**Supplementary Note: Side-chain swaps in a minibinder modelled against a plant epoxide hydrolase**

The site on this target poses a mixed chemical problem. Greasy helical surfaces lie beside an exposed strand edge with unpaired backbone groups, while acids and histidines sit close by. A binder must cover the first, pair with the second and satisfy the third, all with one small fold. The target is an epoxide hydrolase from Mesangiospermae, the flowering plants, and the binder is a 79-residue minibinder. Every structure, gain, loss and draw described below was computed, not measured.

Target sequence: MNNKAIVDDWRIKLLLPLLWLIDFLLNQKGIASAIFERVKQRENLRNILSSVYGNKESVDDELVEIIREPANSEGALDAFVSIVTGPPGPNPVQLVPKISLPILLLWGDEDPFTPIDGPVGKYFSSLPSQQENVKLFLLEGVGHCPHDDRPELVHEKLLPWLATVSNS

Starting binder sequence: MREKTIIELMKAVKKELKKNKNFDVNYYPSFSLDKKSPFYFPGLIITNKKGEPPIYVIFSGGFFFKFFFKLKKKEIKLR

Each mutant was compared with the reference, meaning the best-ranked design at that point.

1. Mutant I58N changed one residue in the binder's third strand. Its binding to the target was predicted to underperform the reference, and the swap was dropped. I58 had paired its backbone with the target's L104 and L106 and rested its side chain against the target's L105. N58 kept the backbone pairing but lost the L105 contact. A polar amide was probably a poor replacement for a greasy side chain beside leucine.

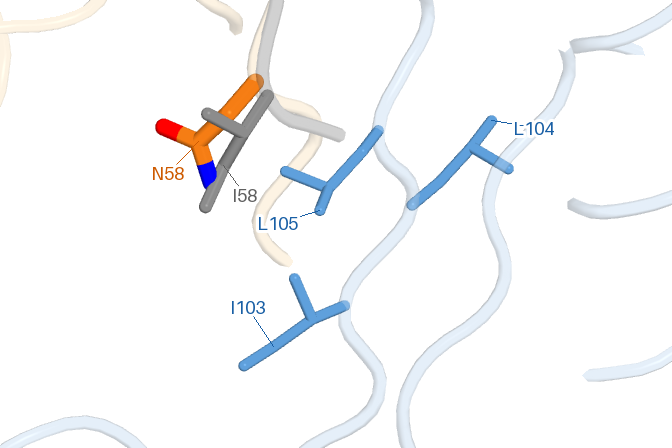
Close-up of I58N with the old side chain in gray, the new one in orange and the target's I103, L104 and L105 in blue. Dashes in these pictures mark polar contacts in a single prediction; a bond that most other predictions lack is treated as absent in the text.

2. Mutant S60N altered a loop residue just after that strand. With S60N in place, the binder appeared, by prediction, to outbind the reference, and N60 was carried forward. S60 had already bonded through its side chain to the target's D111 and the backbone of G108, and lain against W107. N60 kept all of this, and its side chain also reached the backbone of the target's G143 and touched P146. The longer amide plausibly offered more hydrogen bonding than the short hydroxyl.

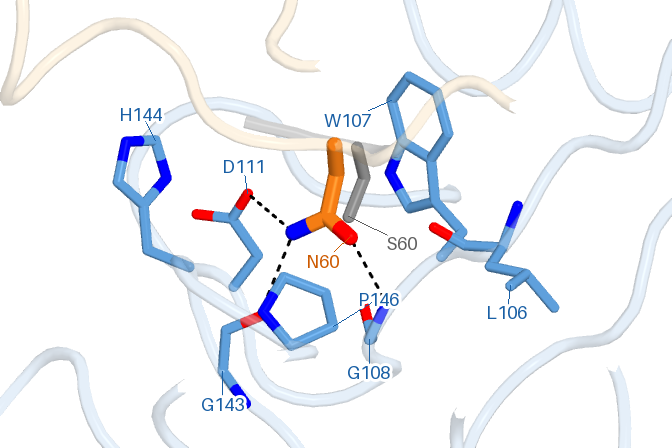
Close-up of S60N with the target's L106, W107, G108, D111, G143, H144 and P146.

3. Mutant T5S, F41I, N60S, K66F combined four swaps, one of them returning position 60 to serine. For this variant, the predicted strength of binding shrank by a large margin, and the reference stood. I41 lost F41's contacts with the target's W107 and F124, and S60 gave up the bonds to the backbones of G108 and G143. S5 kept its bond to the target's D148, and residue 66 stayed at the fringe near I83. Lost aromatic contact and lost hydrogen bonds may both have contributed, but the four effects were not separated.

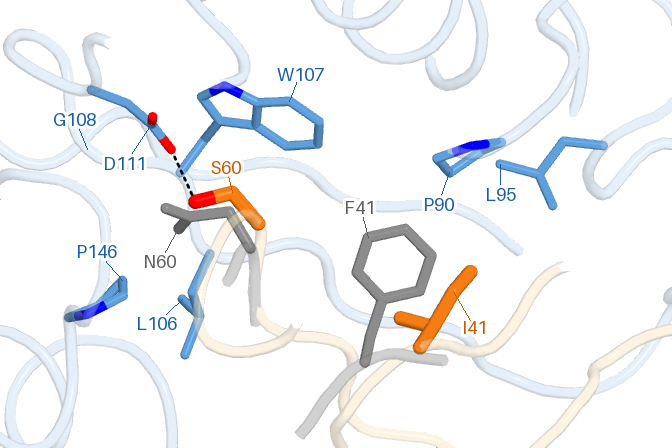
Close-up of N60S and F41I with the target's P90, L95, L106, W107, G108, D111 and P146.

4. Mutant M1Y, V57W enlarged two side chains. With both made, binding to the target was predicted to be far poorer, and neither was kept. In the reference, M1 lay against the target's H147, and V57 against L104 and L158. The modelling gave no trustworthy placement for the mutant, so its new contacts cannot be described. Added bulk in close-fitting places is a possible cause, though neither swap was tested alone.

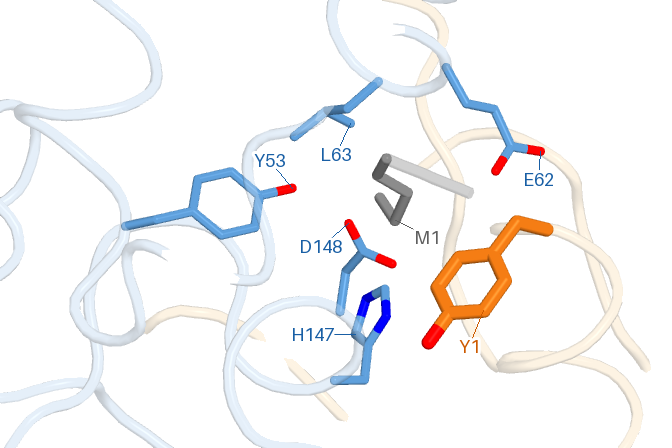
Close-up of M1Y, laid onto the earlier design's pose, with the target's Y53, E62, L63, H147 and D148.

5. Mutant E8D shortened an acid on the binder's first helix. Its binding to the target was predicted to parallel the reference, which was retained. Both E8 and D8 sat only at the margin of the target's H155. The swap preserved the negative charge at a position with little contact to lose, which probably explains the draw.

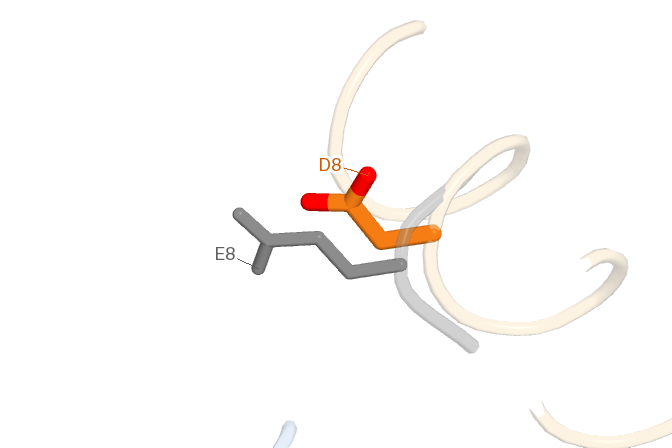
Close-up of E8D, where no target residue is close enough to be drawn.

6. Mutant Y28N replaced an aromatic residue in the binder's first strand with a small amide. With Y28N in place, the binder appeared, by prediction, to match the reference, which was left unchanged. Neither Y28 nor N28 held a steady contact with the target. The binder's L9 gained contacts with the target's V154, H155 and L158, yet this brought no clear predicted benefit. Position 28 probably lies too far from the interface to matter much.

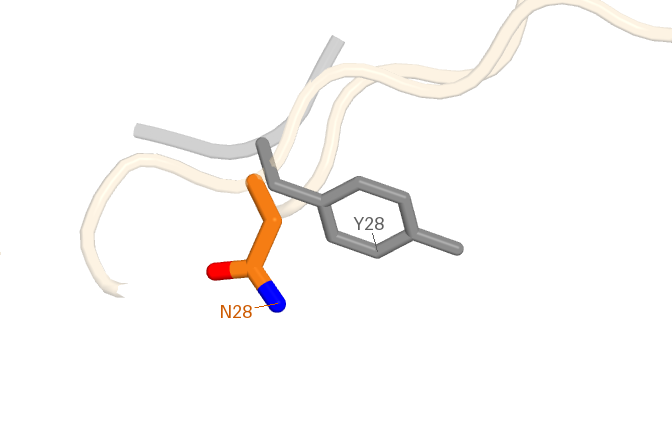
Close-up of Y28N, where no target residue is close enough to be drawn.

7. Mutant Y27Q, Y56F, N60H, F63N spread four swaps over strand, loop and helix. For this variant, the predicted strength of binding shrank greatly, and none was carried forward. Q27 lost Y27's hydrogen bond to the target's H147. F56 lost backbone pairing with P102 and L104, H60 lost every hydrogen bond N60 had made, and N63 lost contact with F113 and H144. The whole binder also shifted in its pose, so these losses cannot be assigned to individual side chains.

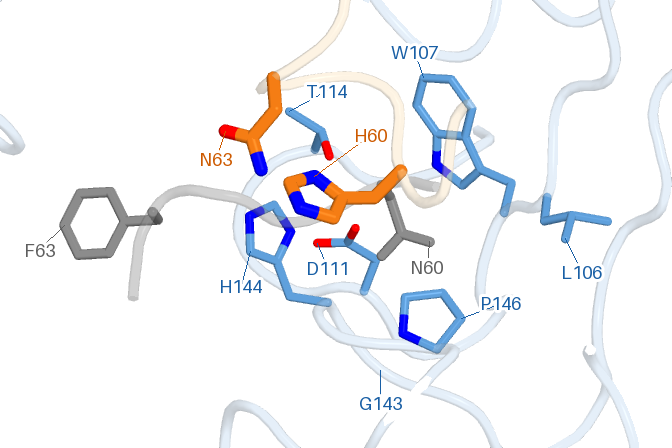
Close-up of N60H and F63N with the target's L106, W107, D111, T114, G143, H144 and P146.

8. Mutant P38K, P54Q exchanged two prolines for longer polar residues. With both made, binding to the target was predicted to be better, and K38 and Q54 joined the reference. The contacts do not readily explain why. Residue 38 had no steady contact before or after, and Q54 only grazed the target's L101, which P54 had met more fully. Elsewhere, the binder's M1 gained C145 and Y56 gained I99, while L17 and I46 lost L162. The two swaps were not separated.

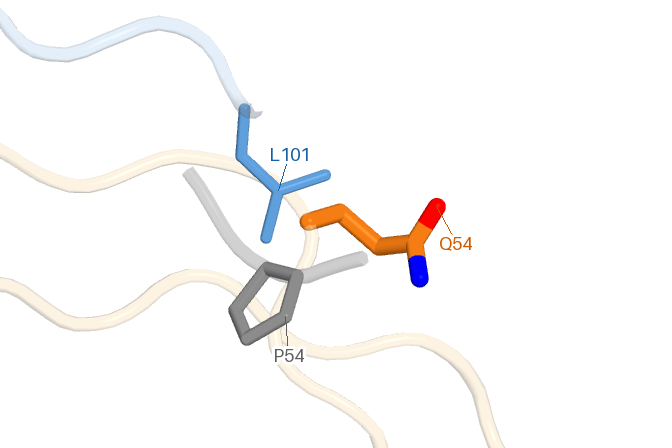
Close-up of P54Q with the target's L101.

9. Mutant L9V, Y28N, F65E, K66R made three helix swaps and repeated the strand swap Y28N. Its binding to the target was predicted to outperform the reference, and all four were carried forward. L9 had touched the target's H147, whereas V9 met V154 and H155. E65 and R66 made only marginal contact. The binder's unchanged R2 gained a salt bridge with the target's E62, but Y27 lost H147. Y28N alone had made no clear difference in an earlier reference, and the shares of the other three remain unresolved.

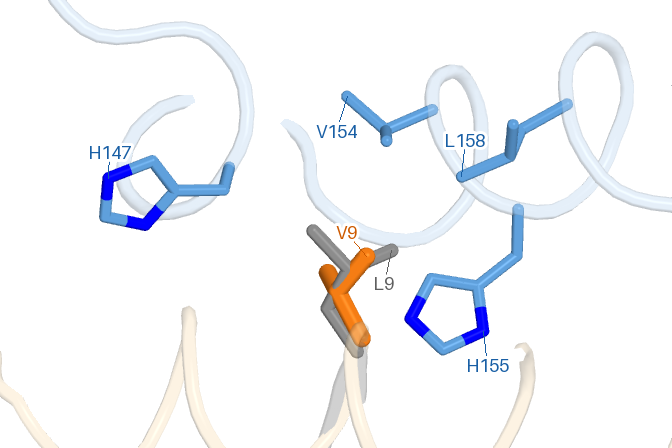
Close-up of L9V with the target's H147, V154, H155 and L158.

10. Mutant F68T replaced an aromatic residue on the binder's second helix with a small polar one. With F68T in place, the binder appeared, by prediction, to match the reference, which was kept. F68 had lain against the target's I66, I67 and P70, while T68 only brushed P70. The lost contact would suggest a penalty, but none was predicted. The contacts do not show why.

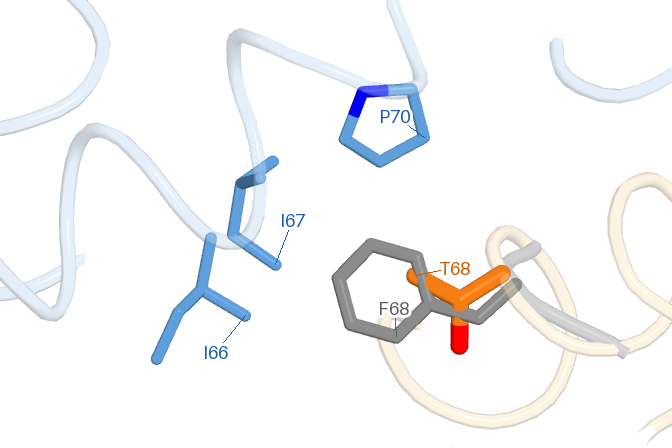
Close-up of F68T with the target's I66, I67 and P70.

11. Mutant E16A, L33S trimmed a helix residue and a loop residue. For this variant, the predicted strength of binding shrank, and the reference stood. A16 had only slight contact where E16 had reached the target's L162 and A163. S33 lost L33's contacts with I99 and I103. Replacing leucine with a small polar residue beside two isoleucines probably hurt, but E16A may have shared the cost.

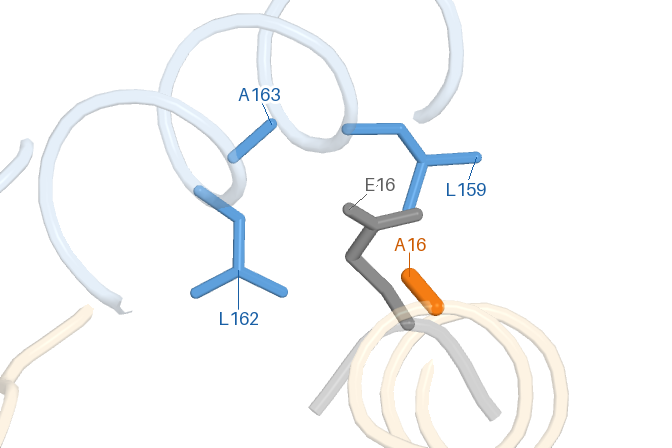
Close-up of E16A with the target's L159, L162 and A163.

12. Mutant R2Y, I6S, N20S, I58W combined four swaps. With all made, binding to the target was predicted to be far poorer, and none was kept. Y2 lost R2's salt bridges with the target's D60, E62 and D148, touching H147 instead. S6 lost H147, and S20 lost its bond to N167. W58 kept the strand pairing and gained V96, I99 and I103. Removing a positive charge from among three acids is a likely factor, though its share is unknown.

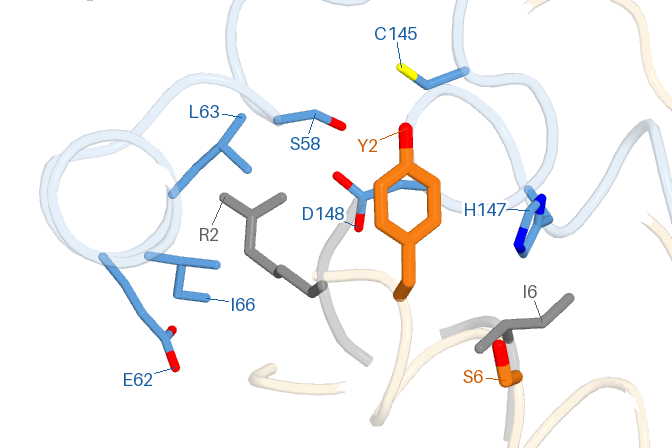
Close-up of R2Y and I6S with the target's S58, E62, L63, I66, C145, H147 and D148.

13. Mutant R2N, E8N, F41L, L71Y again removed the arginine, alongside three other swaps. Its binding to the target was predicted to underperform the reference, which was retained. N2 lost the salt bridges and was left only near the target's D148. L41 held W107 and F124 and added V120, N8 stayed marginal, and Y71 exchanged P70 and A79 for G75. The lost charge pairing is the plainest candidate cause, but the swaps were not isolated.

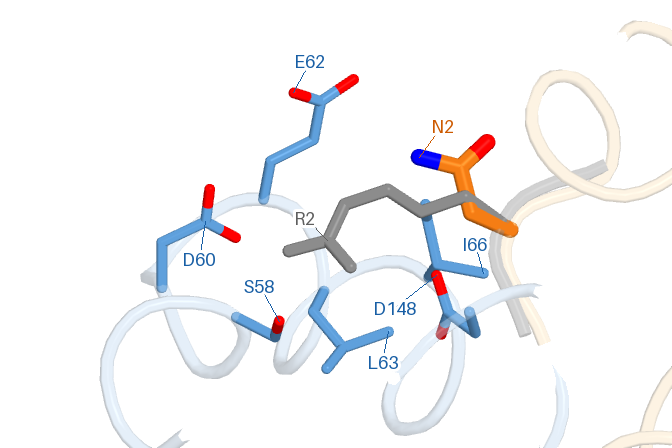
Close-up of R2N with the target's S58, D60, E62, L63, I66 and D148.

14. Mutant G61Y, E65I placed larger or greasier side chains in a loop and the helix that follows it. With these in place, the binder appeared, by prediction, to underperform the reference, and both were dropped. Y61 touched the target's T114 and moved its backbone hydrogen bond from T114 to H144. Residue 65 remained marginal. Away from the swaps, R2 lost its salt bridge with E62, and M1 lost Y53 and L63. The bulk of Y61 may have disturbed the fit, but this is uncertain.

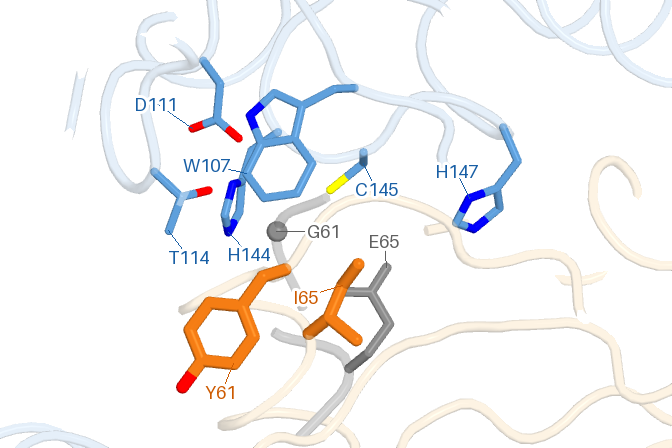
Close-up of G61Y and E65I with the target's W107, D111, T114, H144, C145 and H147.

15. Mutant N60Y put a large aromatic residue at the loop position. For this variant, the predicted strength of binding shrank, and N60 was retained. Y60 kept its backbone pairing with the target's L106 and gained T114 and F124, but lost the hydrogen bonds to D111 and to the backbones of G108 and G143. Added aromatic contact apparently did not repay the lost polar bonds.

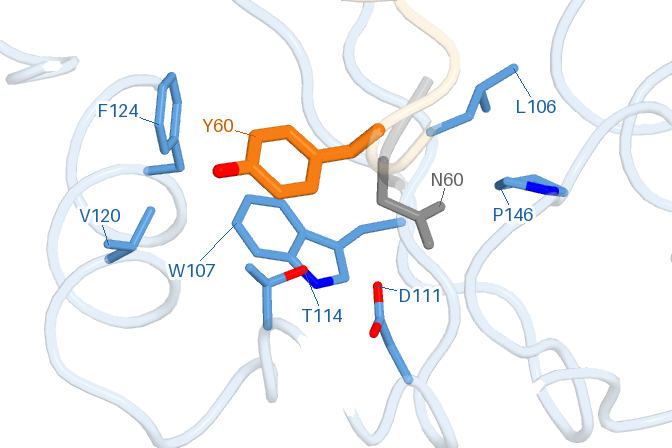
Close-up of N60Y with the target's L106, W107, D111, T114, V120, F124 and P146.

16. Mutant F39M replaced a loop aromatic with a flexible, greasy side chain. With it made, binding to the target was predicted to be comparable, and the reference was unchanged. F39 had met the target's G89, P90 and V120. M39 kept V120 and exchanged the other two for Y123 and F124. Both side chains are hydrophobic, which probably allowed one set of contacts to stand in for the other.

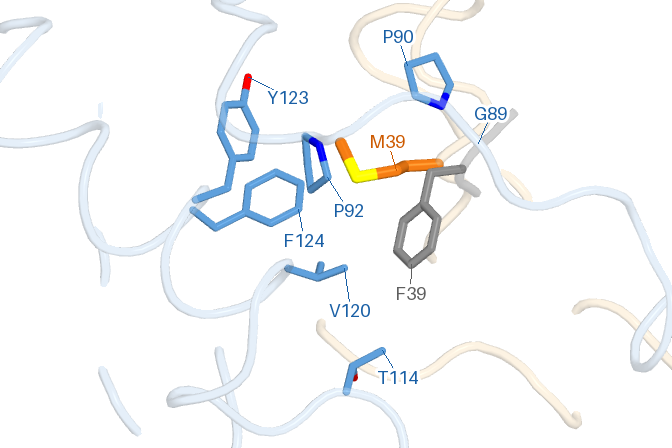
Close-up of F39M with the target's G89, P90, P92, T114, V120, Y123 and F124.

17. Mutant F64T, F67I removed two aromatics from the binder's second helix. Its binding to the target was predicted to underperform the reference, and neither was kept. T64 lost the target's L49 and I67, keeping only a backbone hydrogen bond to H144. I67 met I83 but lost P70, A71, A76, A79 and F80. Less greasy surface probably weakened the fit, though the two swaps were not separated.

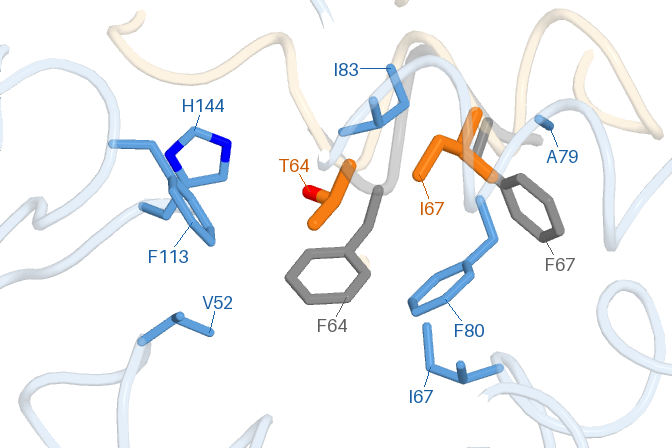
Close-up of F67I and F64T with the target's V52, I67, A79, F80, I83, F113 and H144.

The best-ranked design was therefore the reference set by mutant 9. It differed from the start by S60N, P38K, P54Q, L9V, Y28N, F65E and K66R, and was predicted to bind far better than the start.

Final binder sequence: MREKTIIEVMKAVKKELKKNKNFDVNYNPSFSLDKKSKFYFPGLIITNKKGEPQIYVIFNGGFFERFFFKLKKKEIKLR

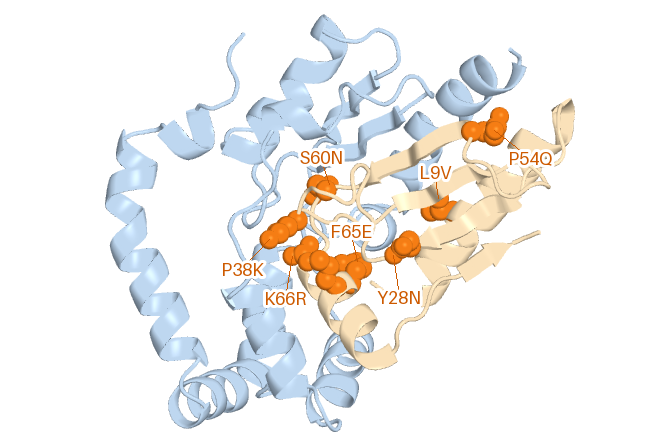
The whole final complex, with the target in pale blue, the binder in pale orange and the side chains that differ from the start as orange spheres.

**What this target wants from a binder**

The predictions favor a strand, binder residues 56 to 60, paired along the target's 102 to 106 edge. Within it, position 58 favors a greasy side chain against L105: asparagine alone ranked lower, while tryptophan was tried only in a losing group. Position 60 favors asparagine, a compact side chain able to bond with D111 and the backbones of G108 and G143. Tyrosine alone was worse, and histidine and a return to serine both fell within losing groups.

Position 2 appears to want a positive charge facing D60, E62 and D148, since both mutants lacking it ranked lower, though always with other swaps present. Greasy side chains also seem useful at 33, 41, 64 and 67, with aromatics in the reference at the last three. That evidence too comes only from combinations.

Positions 8, 28, 39 and 68 tolerated the single swaps tried, so they may offer room for other design needs. The predictions advise against polar residues facing L105, bulk at position 60, and loss of the arginine. The gains from the proline swaps and from the group containing L9V remain unassigned, and testing those swaps singly would be the clearest next step.